Biochemist: The target is a DNA-binding response regulator from an unclassified Pseudomonas.

Target sequence: MQEREHTRKRPGRTTPREFEVLKLVLLGYSNKDIAQQLGISDYTARDHVSALLKKNQVKNRAQLIALHVSGSRKKKLEHPYI

Starting nanobody: QVQLVESGGGLVQAGGSLRLSCAASGRTSSILATGWFRQAPGKEREFVAVVNRRGTITDYAHSVKGRFTISRDNAKNTVYLQMNSLKPEDTAVYYCAVLAAVSSDGLEVYWGQGTQVTVSS

Predicted starting complex, target first:
Amino acid sequence: MQEREHTRKRPGRTTPREFEVLKLVLLGYSNKDIAQQLGISDYTARDHVSALLKKNQVKNRAQLIALHVSGSRKKKLEHPYI
Amino acid sequence: QVQLVESGGGLVQAGGSLRLSCAASGRTSSILATGWFRQAPGKEREFVAVVNRRGTITDYAHSVKGRFTISRDNAKNTVYLQMNSLKPEDTAVYYCAVLAAVSSDGLEVYWGQGTQVTVSS
């Protein structure tokens, strides 16, 4: 089957707000910048970022970025470096 | 929507250096991050390095940390991989990839065609 449309929409259980946070994290915005840009508290932004890291089974923003650039959603991840 | 051209590969002696370039064109404002990956004969493609668009976050595979440096020149829409202290084990096809926002809720990855790096003893 030829998949002309490799574009992935939002990940399955990601809300619109979570996706906005994901994009800002991938761009390198701090939690404070995310909070300011989205009109939420620093605490709420931090909780969103932490939830994204947990959901993607990565330890930090750099690993989150590497995961998404690799293009794998269901890759077996012990760590991005194996 | 985004096209990538790698360059800078070639043959180099162990201990030498190379600088790879990944030039992006098209909808470059949609790029969120760029990474380098490599694939040696008979092995799976592996992560090498990543940098976000703002240049504030970088990461490296353990095997290259301290020897390779990823950097970005936003004026040229180009990401570089400076490879120092090269070893025969670094021999591979090197690919760049970009993560792009393609809609209000979509992400896409675009890959280059790769550039060969061969490190001789």

Structural biologist: The structures and binding changes are computed predictions, not measurements.

Biochemist: Numbering each chain sequentially, what does the nanobody substitution V109T do?

Structural biologist: It gives a predicted gain and becomes the working design. In CDR3, valine rests against target V69, whereas threonine hydrogen-bonds to the backbone of target H68 and V69. A hydroxyl on a similarly sized side chain probably suits these exposed backbone groups.

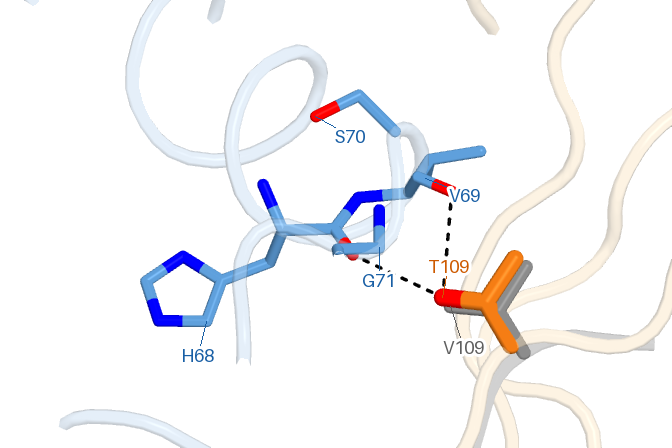
V109T beside target H68, V69, S70 and G71, with the old side chain gray, the new one orange and target residues blue. Only one of the repeated predictions is pictured each time, with dashes for its possible hydrogen bonds; only those that persist from model to model count as bonds in the text.

Biochemist: What about A100S, also in CDR3?

Structural biologist: Predicted affinity is essentially unchanged, so alanine stays. Neither residue keeps a stable contact with the target, leaving this hydroxyl without an evident partner.

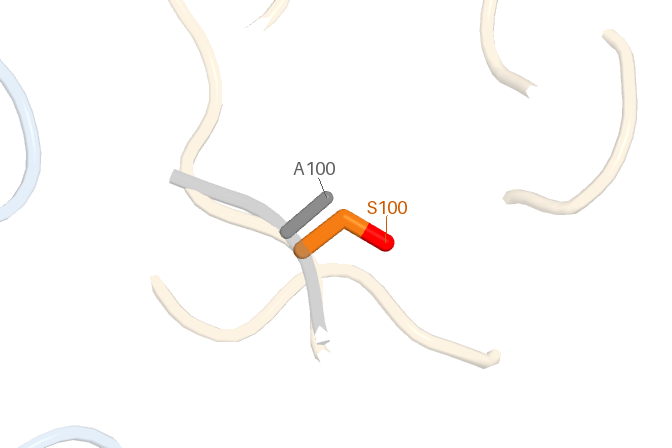
A100S, with no target residue close enough to draw.

Biochemist: And T34V, L99V and G106E together?

Structural biologist: Predicted affinity increases, and all three are carried forward. CDR1 residue 34 only grazes target V69 either way. In CDR3, the shorter V99 keeps target H68 and V69 but lets go of L26, while E106 brushes target R10 as well as F19.

CDR2 also gains contacts: N52 meets target G28, T56 hydrogen-bonds to that glycine's backbone, and R54 forms a backbone-to-backbone hydrogen bond with target L27. The nanobody may settle differently, but this variant cannot assign credit to any one substitution.

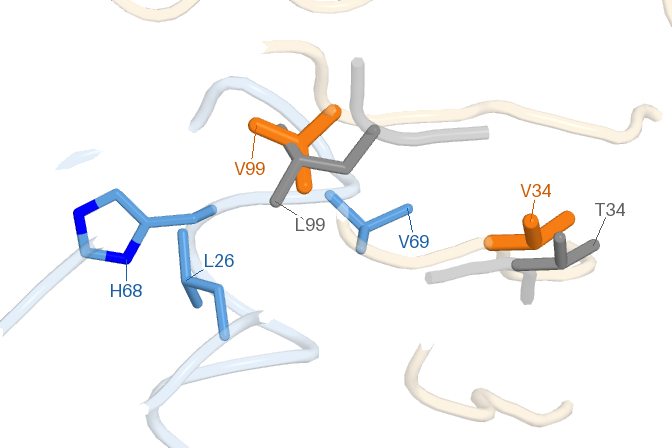
L99V and T34V with target L26, H68 and V69.

Biochemist: How does G35V in CDR1 fare?

Structural biologist: It brings a large predicted loss. Glycine hardly reaches target V69, while valine presses against it. Contacts appear elsewhere, including binder A33 with target I65, but binder L32, V50 and N52 lose target K23, A66 and G28, respectively. The added bulk seems to shift the surrounding interface.

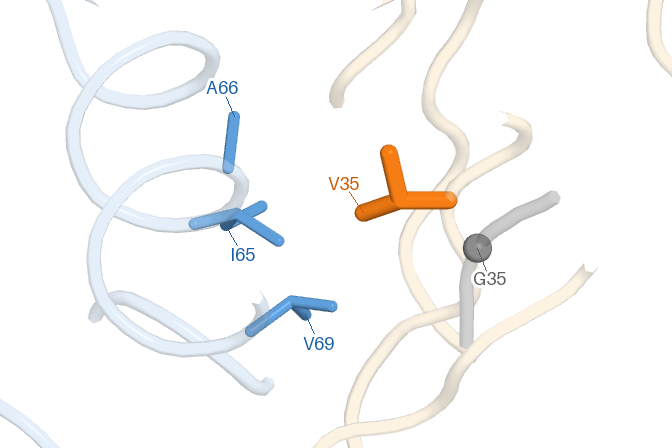
G35V with target I65, A66 and V69.

Biochemist: What happens with L32V?

Structural biologist: Predicted affinity decreases sharply. This CDR1 leucine spans target K23, L26 and L27 along a helix, and valine no longer reaches K23. The recently gained CDR2 contacts with target L27 and G28 also disappear, suggesting that leucine's reach helps seat the neighboring loop.

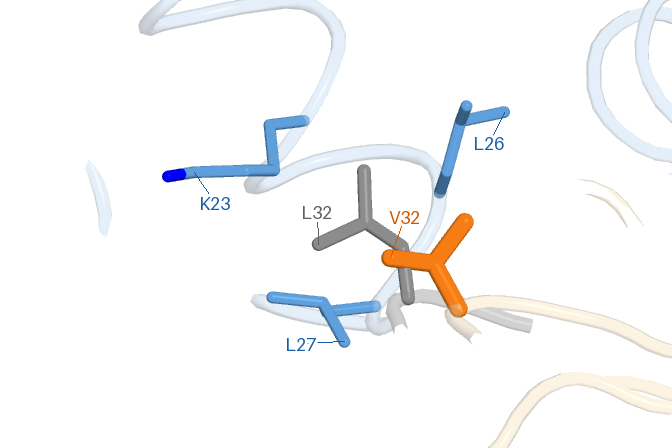
L32V with target K23, L26 and L27.

Biochemist: And the reversion V34T?

Structural biologist: It is predicted to be tolerated, with no clear benefit, so the working design keeps valine. Both residues merely skim target V69. T34V therefore probably contributed little to the earlier triple substitution.

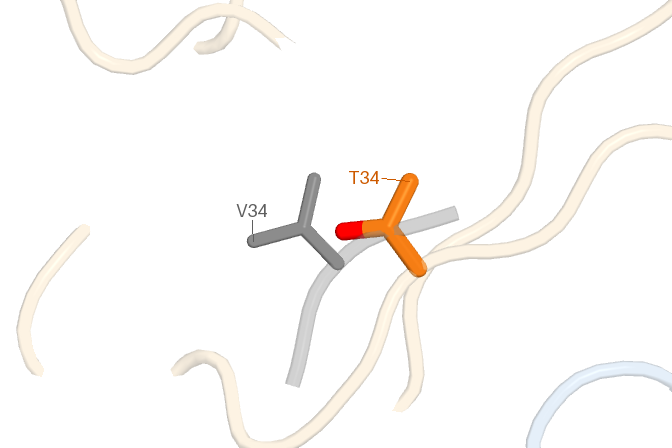
V34T, with no target residue near enough to show.

Biochemist: What comes of combining L32I, R54E and I57L?

Structural biologist: A large predicted loss, with no reliable placement of the nanobody. In the working design, L32 lies against target K23, L26 and L27, and I57 against target R61, A62 and I65. Binder R54 contacts target L27, G28 and Y29 and forms a salt bridge with D33. Glutamate could repel that aspartate, but the new contacts are unknown and any of the substitutions may contribute.

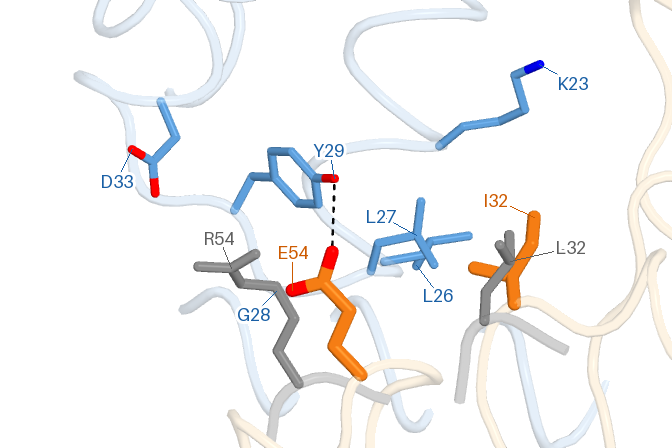
L32I and R54E with target K23, L26, L27, G28, Y29 and D33.

Biochemist: What does T56D do in CDR2?

Structural biologist: It is predicted to be severely damaging. Threonine's hydrogen bond to the target G28 backbone is lost, aspartate finds no lasting contact, and binder I57 separates from target R61. The site may need a hydrogen-bond donor, which threonine's hydroxyl supplies and a charged carboxylate cannot.

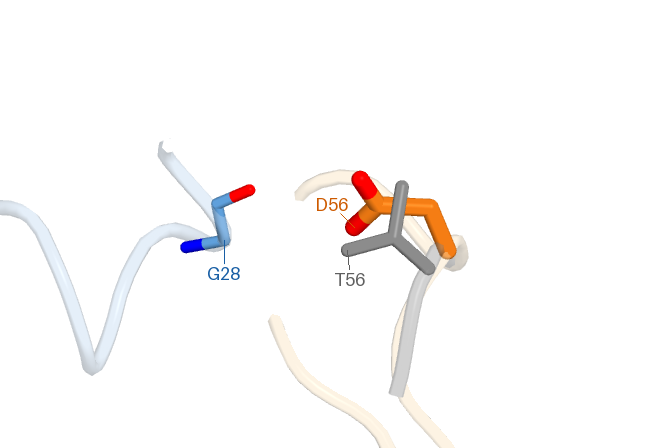
T56D with target G28.

Biochemist: How about nearby R53K?

Structural biologist: Predicted binding holds about level, and arginine stays. Either side chain leans on target L27, so a long aliphatic stem with a positive tip seems sufficient.

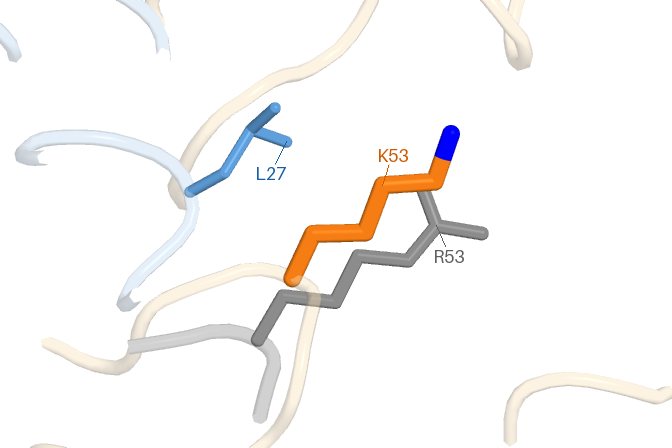
R53K with target L27.

Biochemist: And I57T in the same loop?

Structural biologist: This is predicted to be advantageous and joins the working design. Threonine retains target A62 and I65 while giving up R61. A smaller, more polar residue may fit better beside this helix, though the contacts alone do not explain the gain.

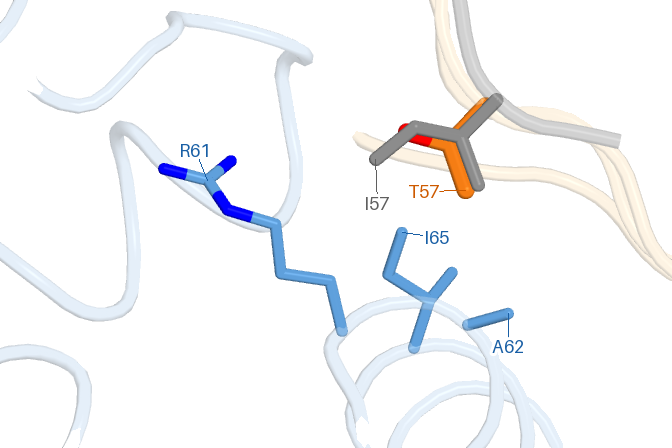
I57T with target R61, A62 and I65.

Biochemist: What follows from T57M?

Structural biologist: Predicted affinity decreases, so threonine remains. Methionine reaches target R61 again, alongside A62 and I65. Both larger hydrophobic residues touch that arginine and fare worse than threonine, suggesting that nonpolar bulk is unhelpful here.

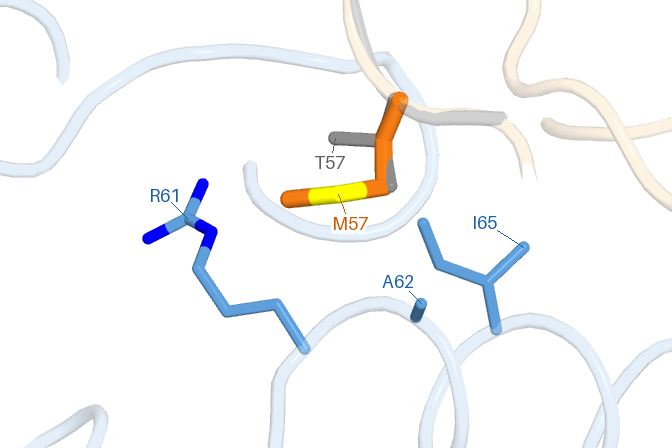
T57M with target R61, A62 and I65.

Biochemist: Back in CDR3, what about T109I?

Structural biologist: The predicted loss is large. In the working design, threonine hydrogen-bonds to the backbone of target H68, V69 and G71. Isoleucine offers only nonpolar contact with V69, as the original valine does. Both comparisons point to the hydroxyl, which may satisfy backbone groups left free where the target helix ends.

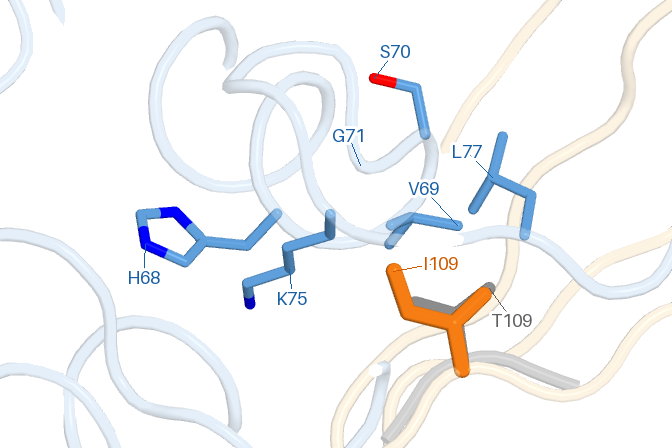
T109I with target H68, V69, S70, G71, K75 and L77.

Biochemist: How does a variant with G35F, V50Y and E108T compare?

Structural biologist: Predicted affinity decreases steeply, and no trustworthy binding arrangement emerges. Beforehand, CDR2 V50 sits against target I65 and A66, while binder G35 and E108 lightly touch target V69 and R73, respectively. Two new aromatic rings could crowd the target helix, although their effects cannot be separated from each other or from E108T.

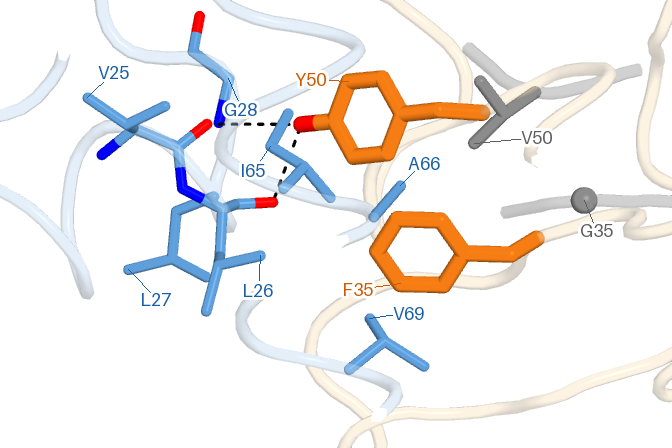
V50Y and G35F with target V25, L26, L27, G28, I65, A66 and V69.

Biochemist: And G35I alone?

Structural biologist: It is predicted to be strongly damaging. Isoleucine reaches target I65 and V69, and binder R54 gains a salt bridge to target D33. However, binder V50 trades target A66 for A62, and T109 loses its hold on target G71. As with valine, filling the space beside glycine appears to displace useful contacts.

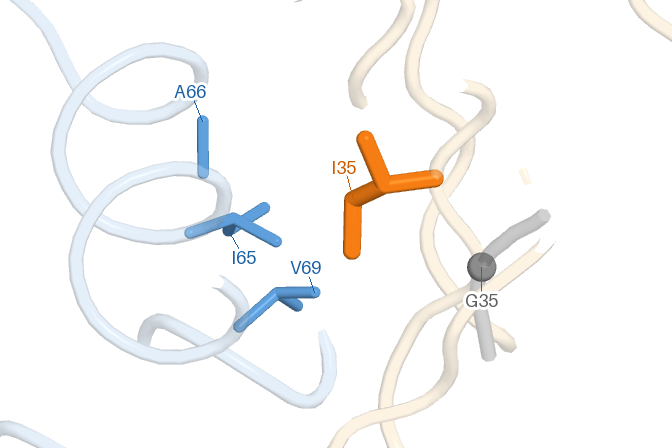
G35I with target I65, A66 and V69.

Biochemist: What does the reversion V99L show?

Structural biologist: A predicted loss, so valine is retained. Leucine recovers target L26 while keeping H68 and V69, but binder N52 loses target G28 and T109 loses target G71. The shorter side chain probably lets these other positions settle, which supports a contribution from L99V in the earlier triple substitution.

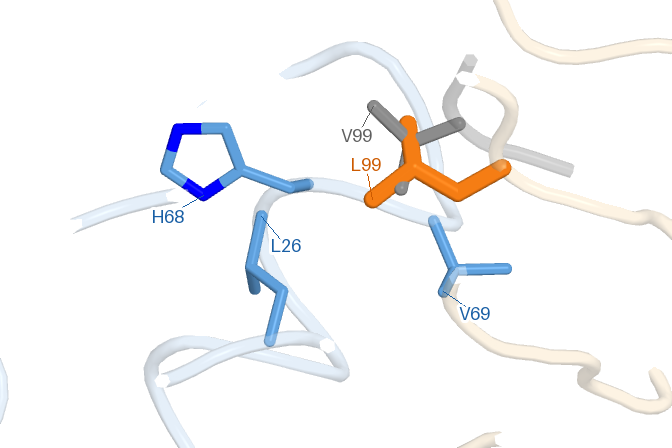
V99L with target L26, H68 and V69.

Biochemist: What about D59V in CDR2?

Structural biologist: Predicted affinity decreases. Both residues lie against target A62, so the contacts offer no explanation. This position may prefer aspartate's charge or shape.

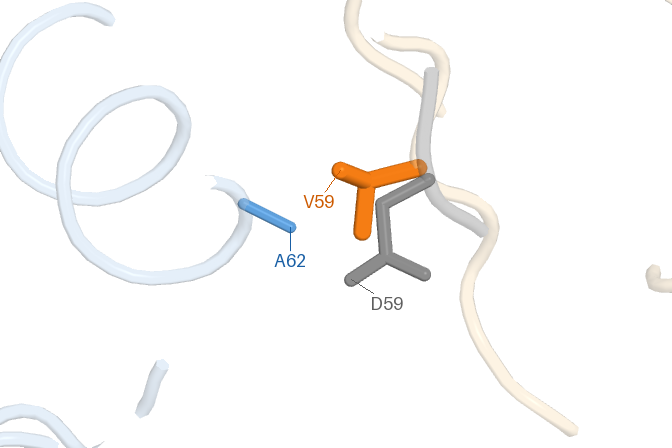
D59V with target A62.

Biochemist: And N52S?

Structural biologist: It yields a predicted gain and enters the working design. Asparagine contacts target L27, G28 and I65, whereas serine keeps only L27. Meanwhile, binder R54 regains its salt bridge with target D33. The smaller residue may let CDR2 adopt a shape that favors this pairing.

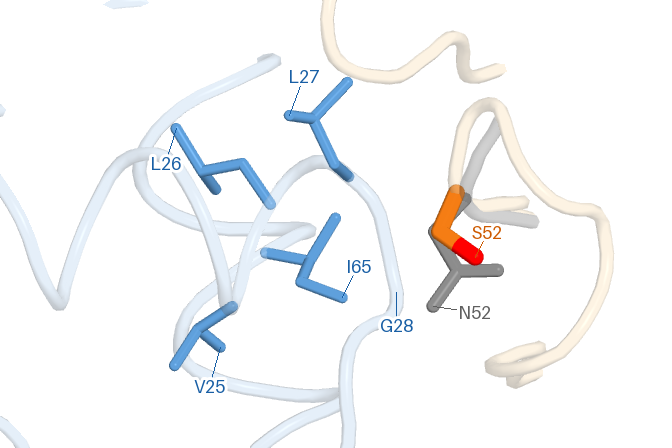
N52S with target V25, L26, L27, G28 and I65.

Biochemist: Which design comes out best overall?

Structural biologist: The one carrying T34V, N52S, I57T, L99V, G106E and V109T. It shows a large predicted gain over the start, with a confidently modelled interface.

Its sequence: QVQLVESGGGLVQAGGSLRLSCAASGRTSSILAVGWFRQAPGKEREFVAVVSRRGTTTDYAHSVKGRFTISRDNAKNTVYLQMNSLKPEDTAVYYCAVVAAVSSDELETYWGQGTQVTVSS

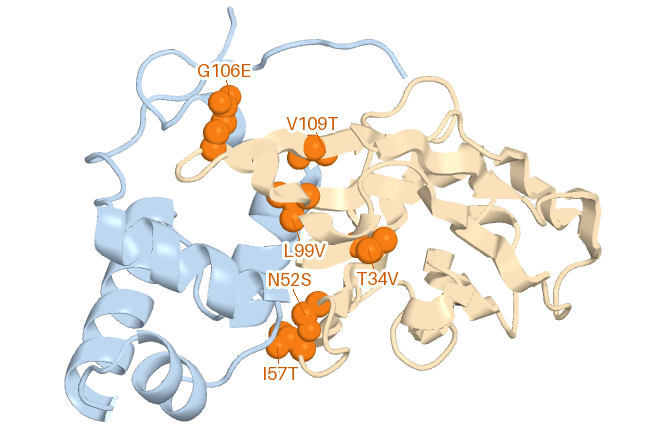
The whole final complex, with the target pale blue, the binder pale orange and side chains that differ from the start as orange spheres.

Biochemist: What does this target want from a binder?

Structural biologist: The predictions favor hydrophobic coverage of its helices, with polar partners for the adjoining backbone. Binder L32 supplies the reach to cover target K23, L26 and L27. Compact valines at binder positions 50 and 99 meet the helix running through target I65 to V69. Framework F37, F47 and W111 also touch that helix, and binder L107 meets target F19, though no variant tests these.

For polar contacts, the predictions favor threonines at binder positions 56 and 109, bonding to backbone at target G28 and around H68 to G71. They also favor small polar residues at 52 and 57, and aspartate over valine at 59. Binder R54 pairs with target D33 and looks worth keeping, although it is never changed alone. Positions 34, 53 and 100 tolerate the conservative substitutions tried, while E106's own contribution is unknown.

They disfavor adding bulk at binder G35, shortening L32, enlarging residues 57 or 99, and removing the hydroxyl at 56 or 109. Against this target, a side chain that touches more often lowers predicted affinity, apparently in part by costing its neighbors their contacts.